# Antibody variants against a DUF2442 domain-containing protein

A proline set among glycines marks the site on the target, a DUF2442 domain-containing protein. Its loop meets both chains of an antibody Fv, and the rest of the site mixes tryptophans with acidic side chains. Every structure and outcome here reflects how a prediction model sees the interface, and none was measured in a lab.

Target sequence: MGKLNIDIVATPVFNNNVCIDLLFEDGTRFYDKDHGIDFDLVIKEGPGGGWPNIDLRGSKEEVRAWLEANEWEDIDWMMEDWEE

Starting antibody: VH: QVQLVQSGAEVKKPGASVKVSCKASGYTFTDSFTNWMRQAPGQGLEWMGWIYSYDGRTTYADKFQGRVTFTLDTSISTAYMELSRLRSDDTAVYYCARKGEEGYGSAYWGQGTLVTVSS VL: DVVMTQSPLSLPVTLGQPASISCRSSQSPGNLLLRQYRHWYLQKPGQSPQLLIYLLSNRFSGVPDRFSGSGSGTDFTLKISRVEAEDVGVYYCMQILKLRLTFGQGTKLEIK

A model of the two together, with the target as the first chain:
């Protein structure tokens, strides 16, 4: 179990000031198809723009599968930031 | 309207430290990043890092790691950049910048602070 | 380490003619929408930098429509359809990747 920090194009969904989900531009949500992983909101709006920064949490294999399913490219380079 | 006002020019000797202030006024100071850049005479812009006003979290560019410290005083909406062990090649104009209400990029820049390091 | 390569570094232009400045990043975000985290700045002589184009192609408030931005992959471009005297200065591209900002070296635009 570990984490991967990423920037993501999504809108955080809040309940009582707690981020409970992410809404993607196509109208789907993070937990509609999470591949068994979780996320934590790290930064609501990033330093050079308005998109959030998150930690994906799970096994390395599950997080990689999520990135593949969500059509991320250069995944090996992204996974260099993997933290156990 | 967001406005960033920086402290005045400084002249320092090698080995000293400098602390530049960046006071924000206008919409909000919280939940925002203050980016620090510098520009040596006749050179391009160089990113030094940022501080996040929500929790004081910082990120420093590798070149400045160990020599630069960003701090905040949220009670007066002010960010600070301190650069230590100054060298002559630290002579530059130092800028702070923040995003605007539209939430995009570093739209608002301070006027710049000239720091001159000479013996 | 991400490197931004800006071209050209010096751009003399005749008034009224078009101009084009390109940037290439050694790395781009793995998600297509995050590739929009690319901005352009103009630093007029003696001034602080000012934002021109944000999120690849959007003009900041007050920026004339003769400025446009575009790009794909690791490459993005600023175009000026007709250069005016007020456009003189140094243009910088910038990309945000993994929460870090990287500027290009700058392109000095001059009227020849």
């Amino acid at each position: 179990m570990g984490k991967l920090n990423i920037d993501i194009v999504a809108t955080p969904v809040f309940n009582n000031n707690v981020c409970i989900d992410l809404l993607f531009e196509d109208g789907t949500r993070f937990y509609d198809k999470d591949h068994g992983i979780d996320f934590d909101l790290v930064i609501k709006e990033g330093p050079g723009g308005g998109w959030p920064n998150i930690d994906l949490r799970g096994s390395k294999e599950e997080v990689r599968a999520w990135l593949e399913a969500n059509e991320w490219e250069d995944i090996d380079w992204m996974m260099e930031d993997w933290e156990e | 309207q967001v406005q960033l006002v920086q402290s005045g020019a400084e002249v320092k000797k090698p080995g000293a430290s400098v602390k530049v202030s960046c006071k924000a006024s206008g919409y909000t100071f919280t939940d925002s990043f203050t980016n620090w850049m510098r520009q040596a005479p006749g050179q391009g812009l160089e990113w030094m890092g940022w501080i996040y006003s929500y929790d004081g979290r910082t990120t420093y560019a590798d070149k400045f790691q160990g020599r630069v410290t960003f701090t905040l005083d949220t009670s007066i909406s002010t960010a600070y950049m301190e650069l230590s062990r100054l060298r002559s090649d630290d002579t530059a104009v130092y800028y702070c910048a923040r995003k605007g209400e539209e939430g995009y990029g570093s739209a608002y820049w301070g006027q710049g602070t000239l720091v001159t390091v000479s013996s | 380490d991400v490197v931004m390569t800006q071209s050209p570094l010096s751009l003399p232009v005749t008034l009224g003619q078009p101009a084009s400045i390109s940037c290439r990043s050694s790395q781009s975000p793995g998600n297509l929408l995050l590739r929009q985290y690319r901005h352009w700045y103009l630093q007029k002589p003696g001034q602080s930098p000012q934002l021109l184009i944000y999120l690849l192609s959007n003009r900041f408030s007050g920026v004339p429509d003769r400025f446009s931005g575009s790009g794909s992959g690791t490459d993005f471009t600023l175009k000026i359809s007709r250069v005016e005297a007020e456009d003189v200065g140094v243009y910088y591209c910038m990309q945000i990747l993994k929460l870090r900002l990287t500027f290009g070296q700058g392109t000095k635009l001059e009227i020849k």

Numbering runs sequentially along each chain and follows no antibody scheme. Antibody residues are marked heavy or light. Each candidate is built from, and compared with, the template, meaning the best design up to that point.

1. Light leucine 32 changes to proline in CDR-L1, where the leucine only grazes target Glu73. The change is predicted to stabilize the complex, and the candidate becomes the template. Proline rests more fully against Glu73. It also restricts the backbone, so the gain may come from the shape of the loop, or simply from removing a poorly used leucine, as much as from that contact.

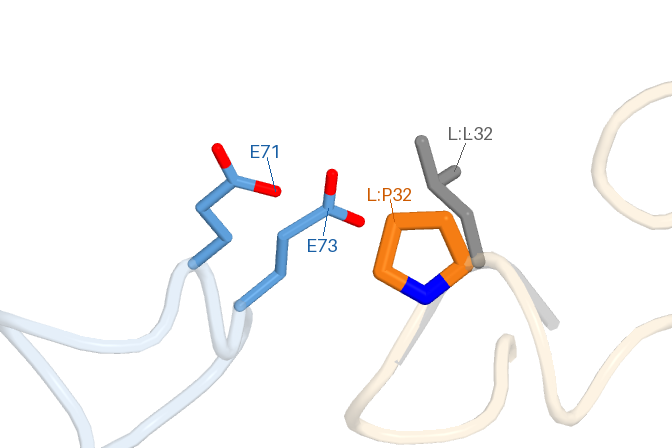
Light leucine 32 to proline beside target Glu71 and Glu73, with the old side chain gray, the new one orange and the target residues blue. The close-ups each come from a single predicted structure, whose polar contacts are dashed; a bond that most other predictions lack is treated as absent in the text.

2. In CDR-L3, light isoleucine 96, which lies against target Gly48, changes to threonine. This candidate scores far below the template and is set aside. It has no reliable predicted pose, so its contacts cannot be read. Glycine offers only backbone to pack against, and a smaller, more polar side chain may cover that surface poorly.

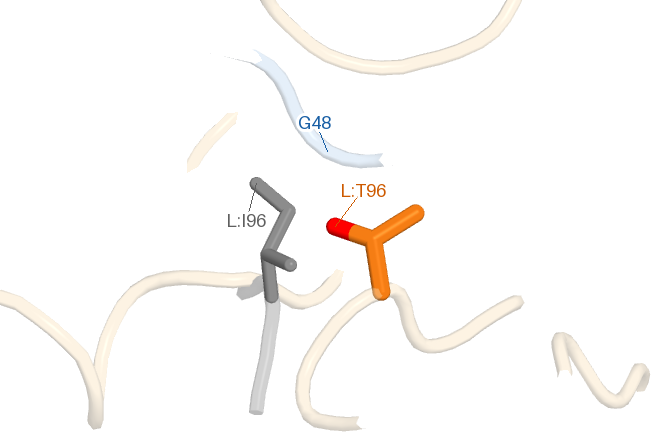
Light isoleucine 96 to threonine, shown with target Gly48.

3. Two changes fall in CDR-H1: heavy tyrosine 27 to lysine and heavy phenylalanine 33 to valine. The tyrosine has no lasting contact with the target, while the phenylalanine covers target Ile43, Gly46 and Pro47. Together they score above the template, and both are carried forward. Valine keeps only the Pro47 contact, and lysine stays clear of the target. Nearby, heavy Asp31 gains packing and a salt bridge with target Lys44, plus a backbone hydrogen bond with target Glu45. These may make up for the lost ring, but neither change can be credited alone.

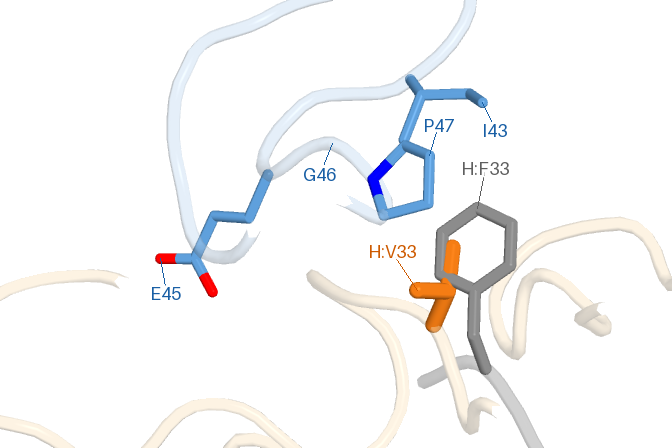
Heavy phenylalanine 33 to valine, shown with target Ile43, Glu45, Gly46 and Pro47.

4. Heavy tyrosine 104 changes to proline in CDR-H3, where the tyrosine lies along target Gly49, Gly50 and Trp51. The candidate scores above the template and replaces it. Proline still meets Gly50 and Trp51, while heavy Val33 gains target Gly46, light Tyr37 gains target Asp7, and light Leu101 loses target Pro47. A compact, rigid residue may let the glycine-rich loop settle differently between the chains.

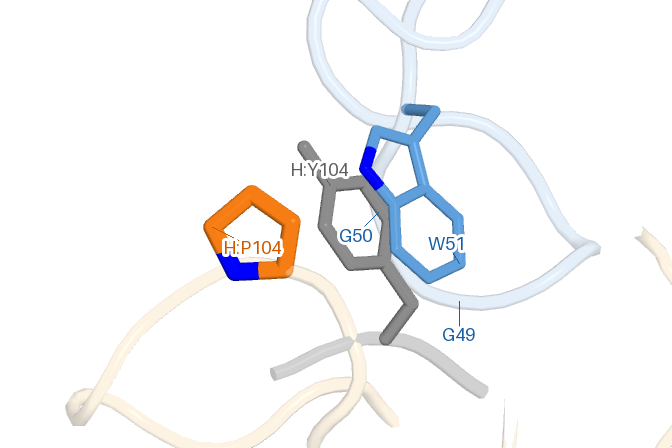
Heavy tyrosine 104 to proline near target Gly49, Gly50 and Trp51, with the old binder laid onto the new pose.

5. Light leucine 55, a CDR-L2 residue touching target Val9 and Trp51, changes to isoleucine. The swap is predicted to destabilize the complex, so leucine stays. Isoleucine holds Trp51 but loses Val9, although light Asn31 gains a hydrogen bond to the backbone of target Asn70. The two side chains are equal in size, which suggests that branching next to the backbone is a poorer fit here.

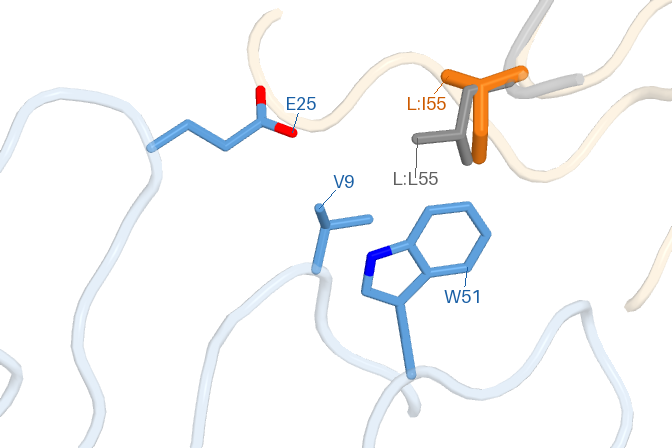
Light leucine 55 to isoleucine, shown with target Val9, Glu25 and Trp51.

6. In CDR-H2, heavy tyrosine 52 changes to valine. The tyrosine leans on target Ile43 and hydrogen-bonds to the backbone of target Lys44. The candidate scores far below the template, which is retained. The prediction cannot place this antibody with confidence. Valine has neither the reach of the ring nor its hydroxyl, so it probably cannot supply either interaction.

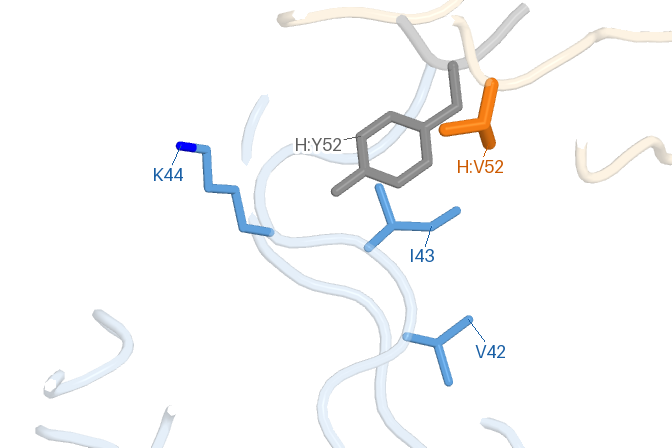
Heavy tyrosine 52 to valine, shown with target Val42, Ile43 and Lys44.

7. This candidate combines heavy valine 33 to phenylalanine with two CDR-L1 changes, light asparagine 31 to histidine and light glutamine 36 to arginine. The valine touches target Gly46 and Pro47 and shares a backbone hydrogen bond with Glu45. The asparagine rests on target Trp72, and the glutamine has no steady partner. The set is predicted to stabilize the complex, and all three changes enter the template. Phenylalanine again spans target Ile43, Gly46 and Pro47. Histidine keeps Trp72 and bonds to the backbone of target Asn70, while arginine forms a salt bridge with target Glu25 and lies against Trp51. Heavy Pro104 and light Tyr37 both pick up target Gly49. These gains seem to outweigh heavy Asp31 losing target Lys44 and Glu45, though the share of each change is unknown.

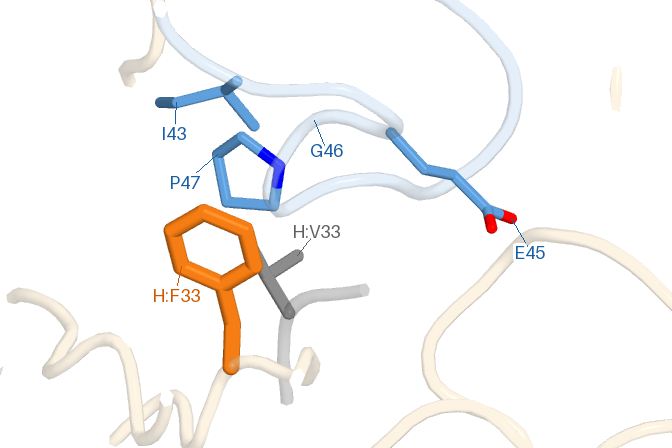
Heavy valine 33 to phenylalanine, shown with target Ile43, Glu45, Gly46 and Pro47.

8. Heavy phenylalanine 33 changes to tyrosine, and light arginine 36 to asparagine. The phenylalanine covers target Ile43, Gly46 and Pro47, and the arginine engages target Glu25 and Trp51. The pair scores far below the template and is dropped. Tyrosine loses Ile43, while the short, neutral asparagine gives up the salt bridge and only brushes Trp51. A poorly accommodated hydroxyl, the missing charge or both could be responsible.

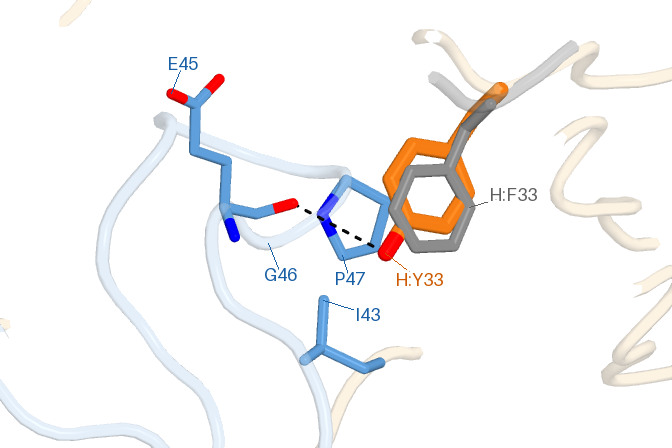
Heavy phenylalanine 33 to tyrosine, shown with target Ile43, Glu45, Gly46 and Pro47.

9. Light isoleucine 96, in contact with target Gly48, changes to tyrosine. The candidate scores about level with the template, and isoleucine is kept. Tyrosine reaches target Asp7, Pro47 and Gly48 and hydrogen-bonds to Asp7, while heavy Arg57 gains target Ile43. Taken with the threonine result, this suggests that the position needs enough nonpolar bulk, and that further contacts add little.

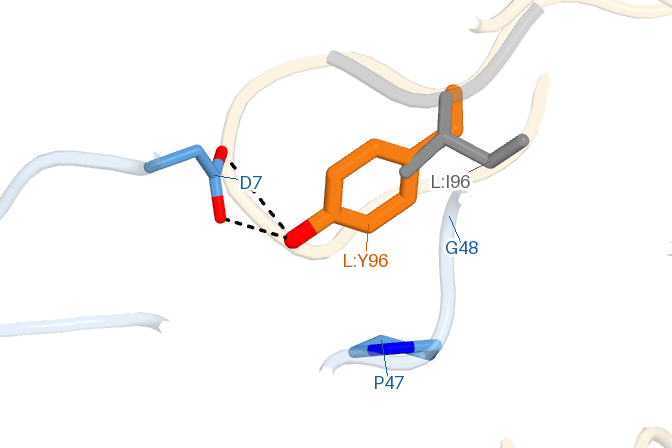
Light isoleucine 96 to tyrosine, shown with target Asp7, Pro47 and Gly48.

10. The changes are heavy arginine 57 to phenylalanine in CDR-H2, light glycine 30 to lysine in CDR-L1 and light leucine 99 to valine in CDR-L3. The arginine skims target Val42 and Ile43, the glycine shares a backbone hydrogen bond with target Glu73, and the leucine fits against target Ile43, Pro47 and Asn53. The combination is predicted to destabilize the complex greatly and is not kept. Phenylalanine meets Ile43. Lysine preserves the backbone bond, pairs with target Asp74 and reaches Trp77 and Met78. Valine loses Ile43, though its backbone bonds to target Asp7. Elsewhere, heavy Pro104, light Pro32 and light Arg36 lose their packing against target Gly49, Glu73 and Trp51, respectively. The new contacts may come at the expense of the existing fit, but no single change can be blamed.

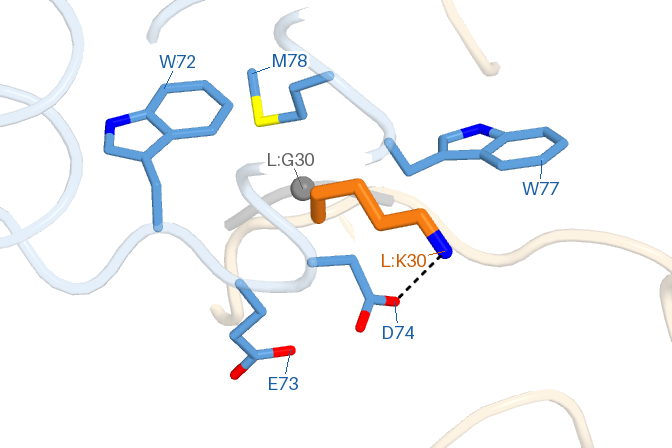
Light glycine 30 to lysine, shown with target Trp72, Glu73, Asp74, Trp77 and Met78.

11. Within CDR-L1, light glycine 30 changes to glutamate, light histidine 31 to lysine and light leucine 33 to phenylalanine. The glycine bonds to the backbone of target Glu73, the histidine engages target Asn70 and Trp72, and the leucine touches target Val9. The result scores far below the template, so none is adopted. All those contacts persist, glutamate adds packing against target Trp72, Trp77 and Met78, and light Tyr37 bonds to the backbone of target Trp51. The contacts do not explain the drop. One possibility is that a side chain at light position 30 strains the loop.

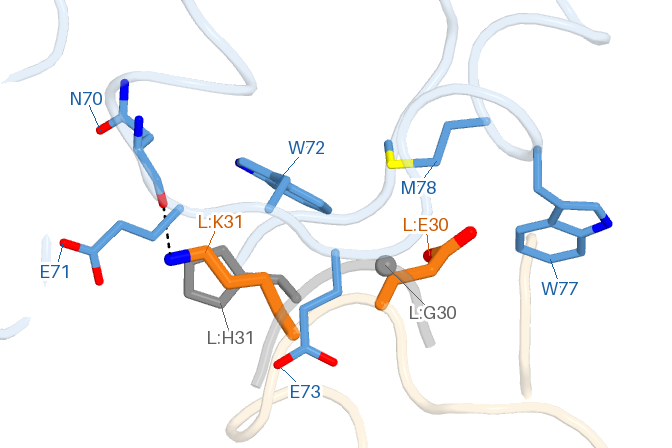
Light glycine 30 to glutamate and light histidine 31 to lysine, shown with target Asn70, Glu71, Trp72, Glu73, Trp77 and Met78.

12. Light proline 32 changes to lysine, light leucine 33 to tryptophan and, in CDR-L3, light lysine 98 to alanine. The proline sits on target Glu73 and the leucine on target Val9. Light Lys98 lies against target Trp77, forms a salt bridge with Asp81 and bonds through its backbone to Asp7. A large destabilization of the complex is predicted, and the template stands. The new lysine pairs with target Glu71, and tryptophan spreads over target Val9, Phe24 and Asp26. Alanine keeps only the backbone bond, and light Leu97 also loses Trp77. Letting go of the target helix that carries Trp77 and Asp81 is a plausible cause, although the other two changes may contribute.

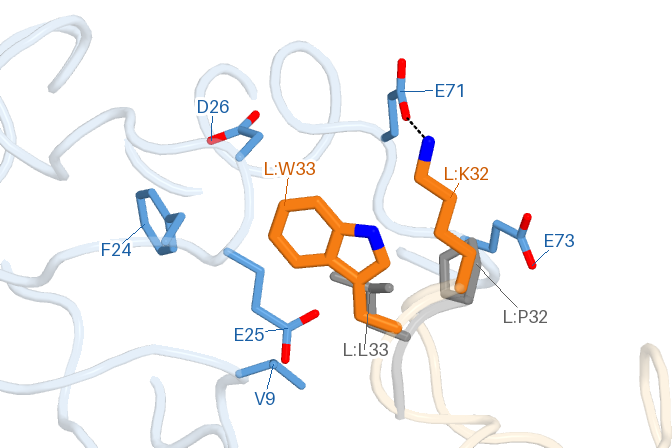
Light leucine 33 to tryptophan and light proline 32 to lysine, shown with target Val9, Phe24, Glu25, Asp26, Glu71 and Glu73.

13. Heavy phenylalanine 33, spanning target Ile43, Gly46 and Pro47, changes to arginine. This scores far below the template, and phenylalanine remains. Arginine makes only glancing contact with target Ile43 and Glu45. Heavy Trp50 shifts from target Pro47 to Ile43, and light Tyr37 loses target Gly48 and Gly49 while gaining a bond to the Trp51 backbone. A flexible, charged side chain appears ill suited to this nonpolar patch, even with a glutamate nearby.

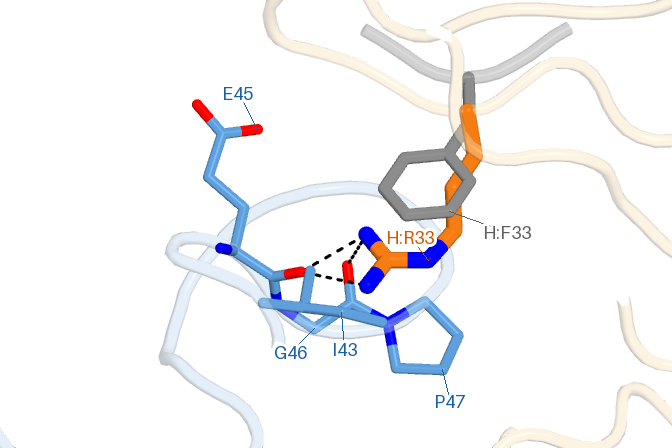
Heavy phenylalanine 33 to arginine, shown with target Ile43, Glu45, Gly46 and Pro47.

14. Light lysine 98 changes to glutamine. The lysine side chain engages target Trp77 and Asp81, and its backbone bonds to target Asp7. The candidate scores below the template and is set aside. Glutamine keeps the backbone bond and adds hydrogen bonds to the backbone of target Asn5 and Asp7, but it leaves the helix. Light Leu97 loses Trp77 too, and heavy Tyr52 loses target Ile43. Lysine probably suits the spot because its hydrocarbon stem can lie on the tryptophan while its charged tip meets the aspartate.

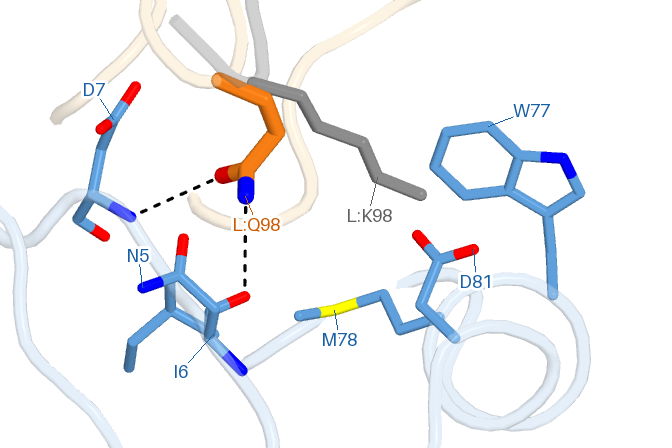
Light lysine 98 to glutamine, shown with target Asn5, Ile6, Asp7, Trp77, Met78 and Asp81.

15. In CDR-L1, light serine 28 changes to glycine. The serine has only faint contact with target Glu73, Asp74 and Trp77. The change is predicted to stabilize the complex and joins the template. Glycine just brushes Asp74 and Trp77, and light Arg35 loses its salt bridge with Glu73, so the contacts do not account for the gain. Glycine may allow a backbone shape that is less comfortable for serine.

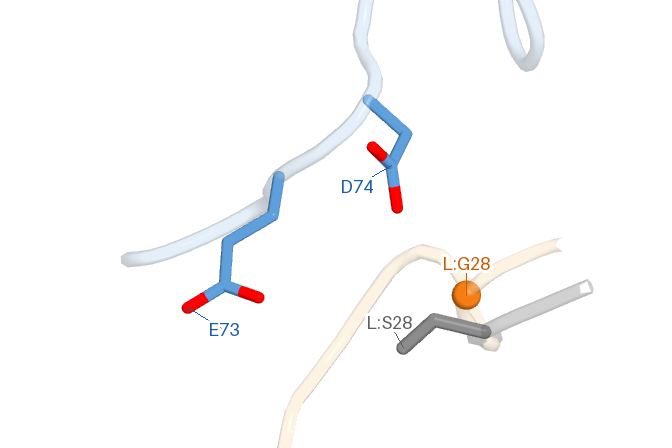
Light serine 28 to glycine, shown with target Glu73 and Asp74.

16. Light leucine 34, a CDR-L1 residue resting on target Asp7 and Trp72, changes to isoleucine. Candidate and template score about the same, and leucine is retained. Isoleucine keeps Asp7 and gives up Trp72. That contact may be dispensable because light His31 also covers the tryptophan.

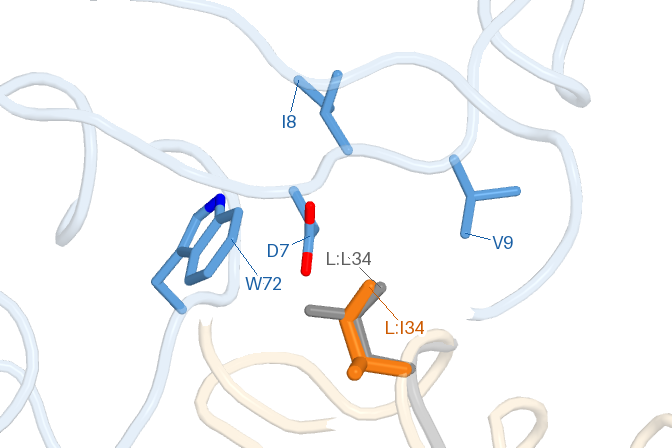
Light leucine 34 to isoleucine, shown with target Asp7, Ile8, Val9 and Trp72.

17. Light proline 32, lying against target Glu73, changes to aspartate. The predicted stability of the complex is essentially unchanged, so proline stays. Aspartate has no persistent target contact, and heavy Arg57 loses a hydrogen bond to the backbone of target Val42. Since aspartate matches proline without touching Glu73, that packing is unlikely to be the main reason proline scores above leucine.

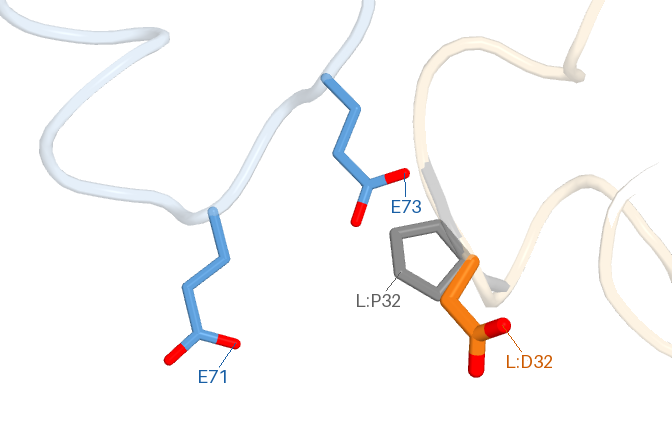
Light proline 32 to aspartate, shown with target Glu71 and Glu73.

The best design overall is candidate 15, which scores far above the start and has a confidently predicted interface. It carries heavy tyrosine 27 to lysine, heavy tyrosine 104 to proline, light serine 28 to glycine, light asparagine 31 to histidine, light leucine 32 to proline and light glutamine 36 to arginine.

Final antibody: VH: QVQLVQSGAEVKKPGASVKVSCKASGKTFTDSFTNWMRQAPGQGLEWMGWIYSYDGRTTYADKFQGRVTFTLDTSISTAYMELSRLRSDDTAVYYCARKGEEGPGSAYWGQGTLVTVSS VL: DVVMTQSPLSLPVTLGQPASISCRSSQGPGHPLLRRYRHWYLQKPGQSPQLLIYLLSNRFSGVPDRFSGSGSGTDFTLKISRVEAEDVGVYYCMQILKLRLTFGQGTKLEIK

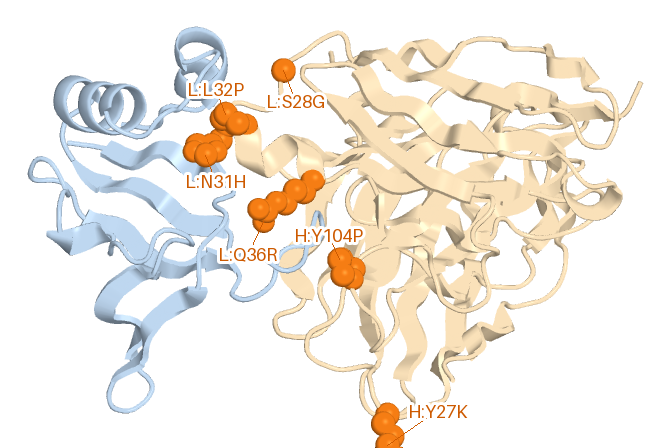
The whole final complex, with the target pale blue, the antibody pale orange and the side chains that differ from the start as orange spheres.

The predictions favor a binder that surrounds target Ile43, Pro47 and the neighboring glycines with aromatic and aliphatic side chains. Heavy Phe33, Trp50 and Tyr52 do this together with light Tyr37, Ile96 and Leu99. Light position 96 accepts tyrosine as readily as isoleucine, and proline is preferred to tyrosine at heavy 104. Beside target Trp51, light 55 does better with leucine than with isoleucine, whereas light 34 takes either.

Around that core, the favored designs place long, positive side chains where a target tryptophan lies near an acid: light Lys98 at Trp77 and Asp81, and light Arg36 at Trp51 and Glu25. The evidence is firmer for the lysine, which is tested on its own. In CDR-L1, glycine is favored over serine at light 28, and light 32 takes proline or aspartate.

The predictions argue against arginine at heavy 33, valine at heavy 52, threonine at light 96 and removing the charge at light 98. Replacing light Gly30 also calls for caution, although it is only tested alongside other changes. Added contacts alone are a poor guide against this target, since several candidates gain them and still score far below their template.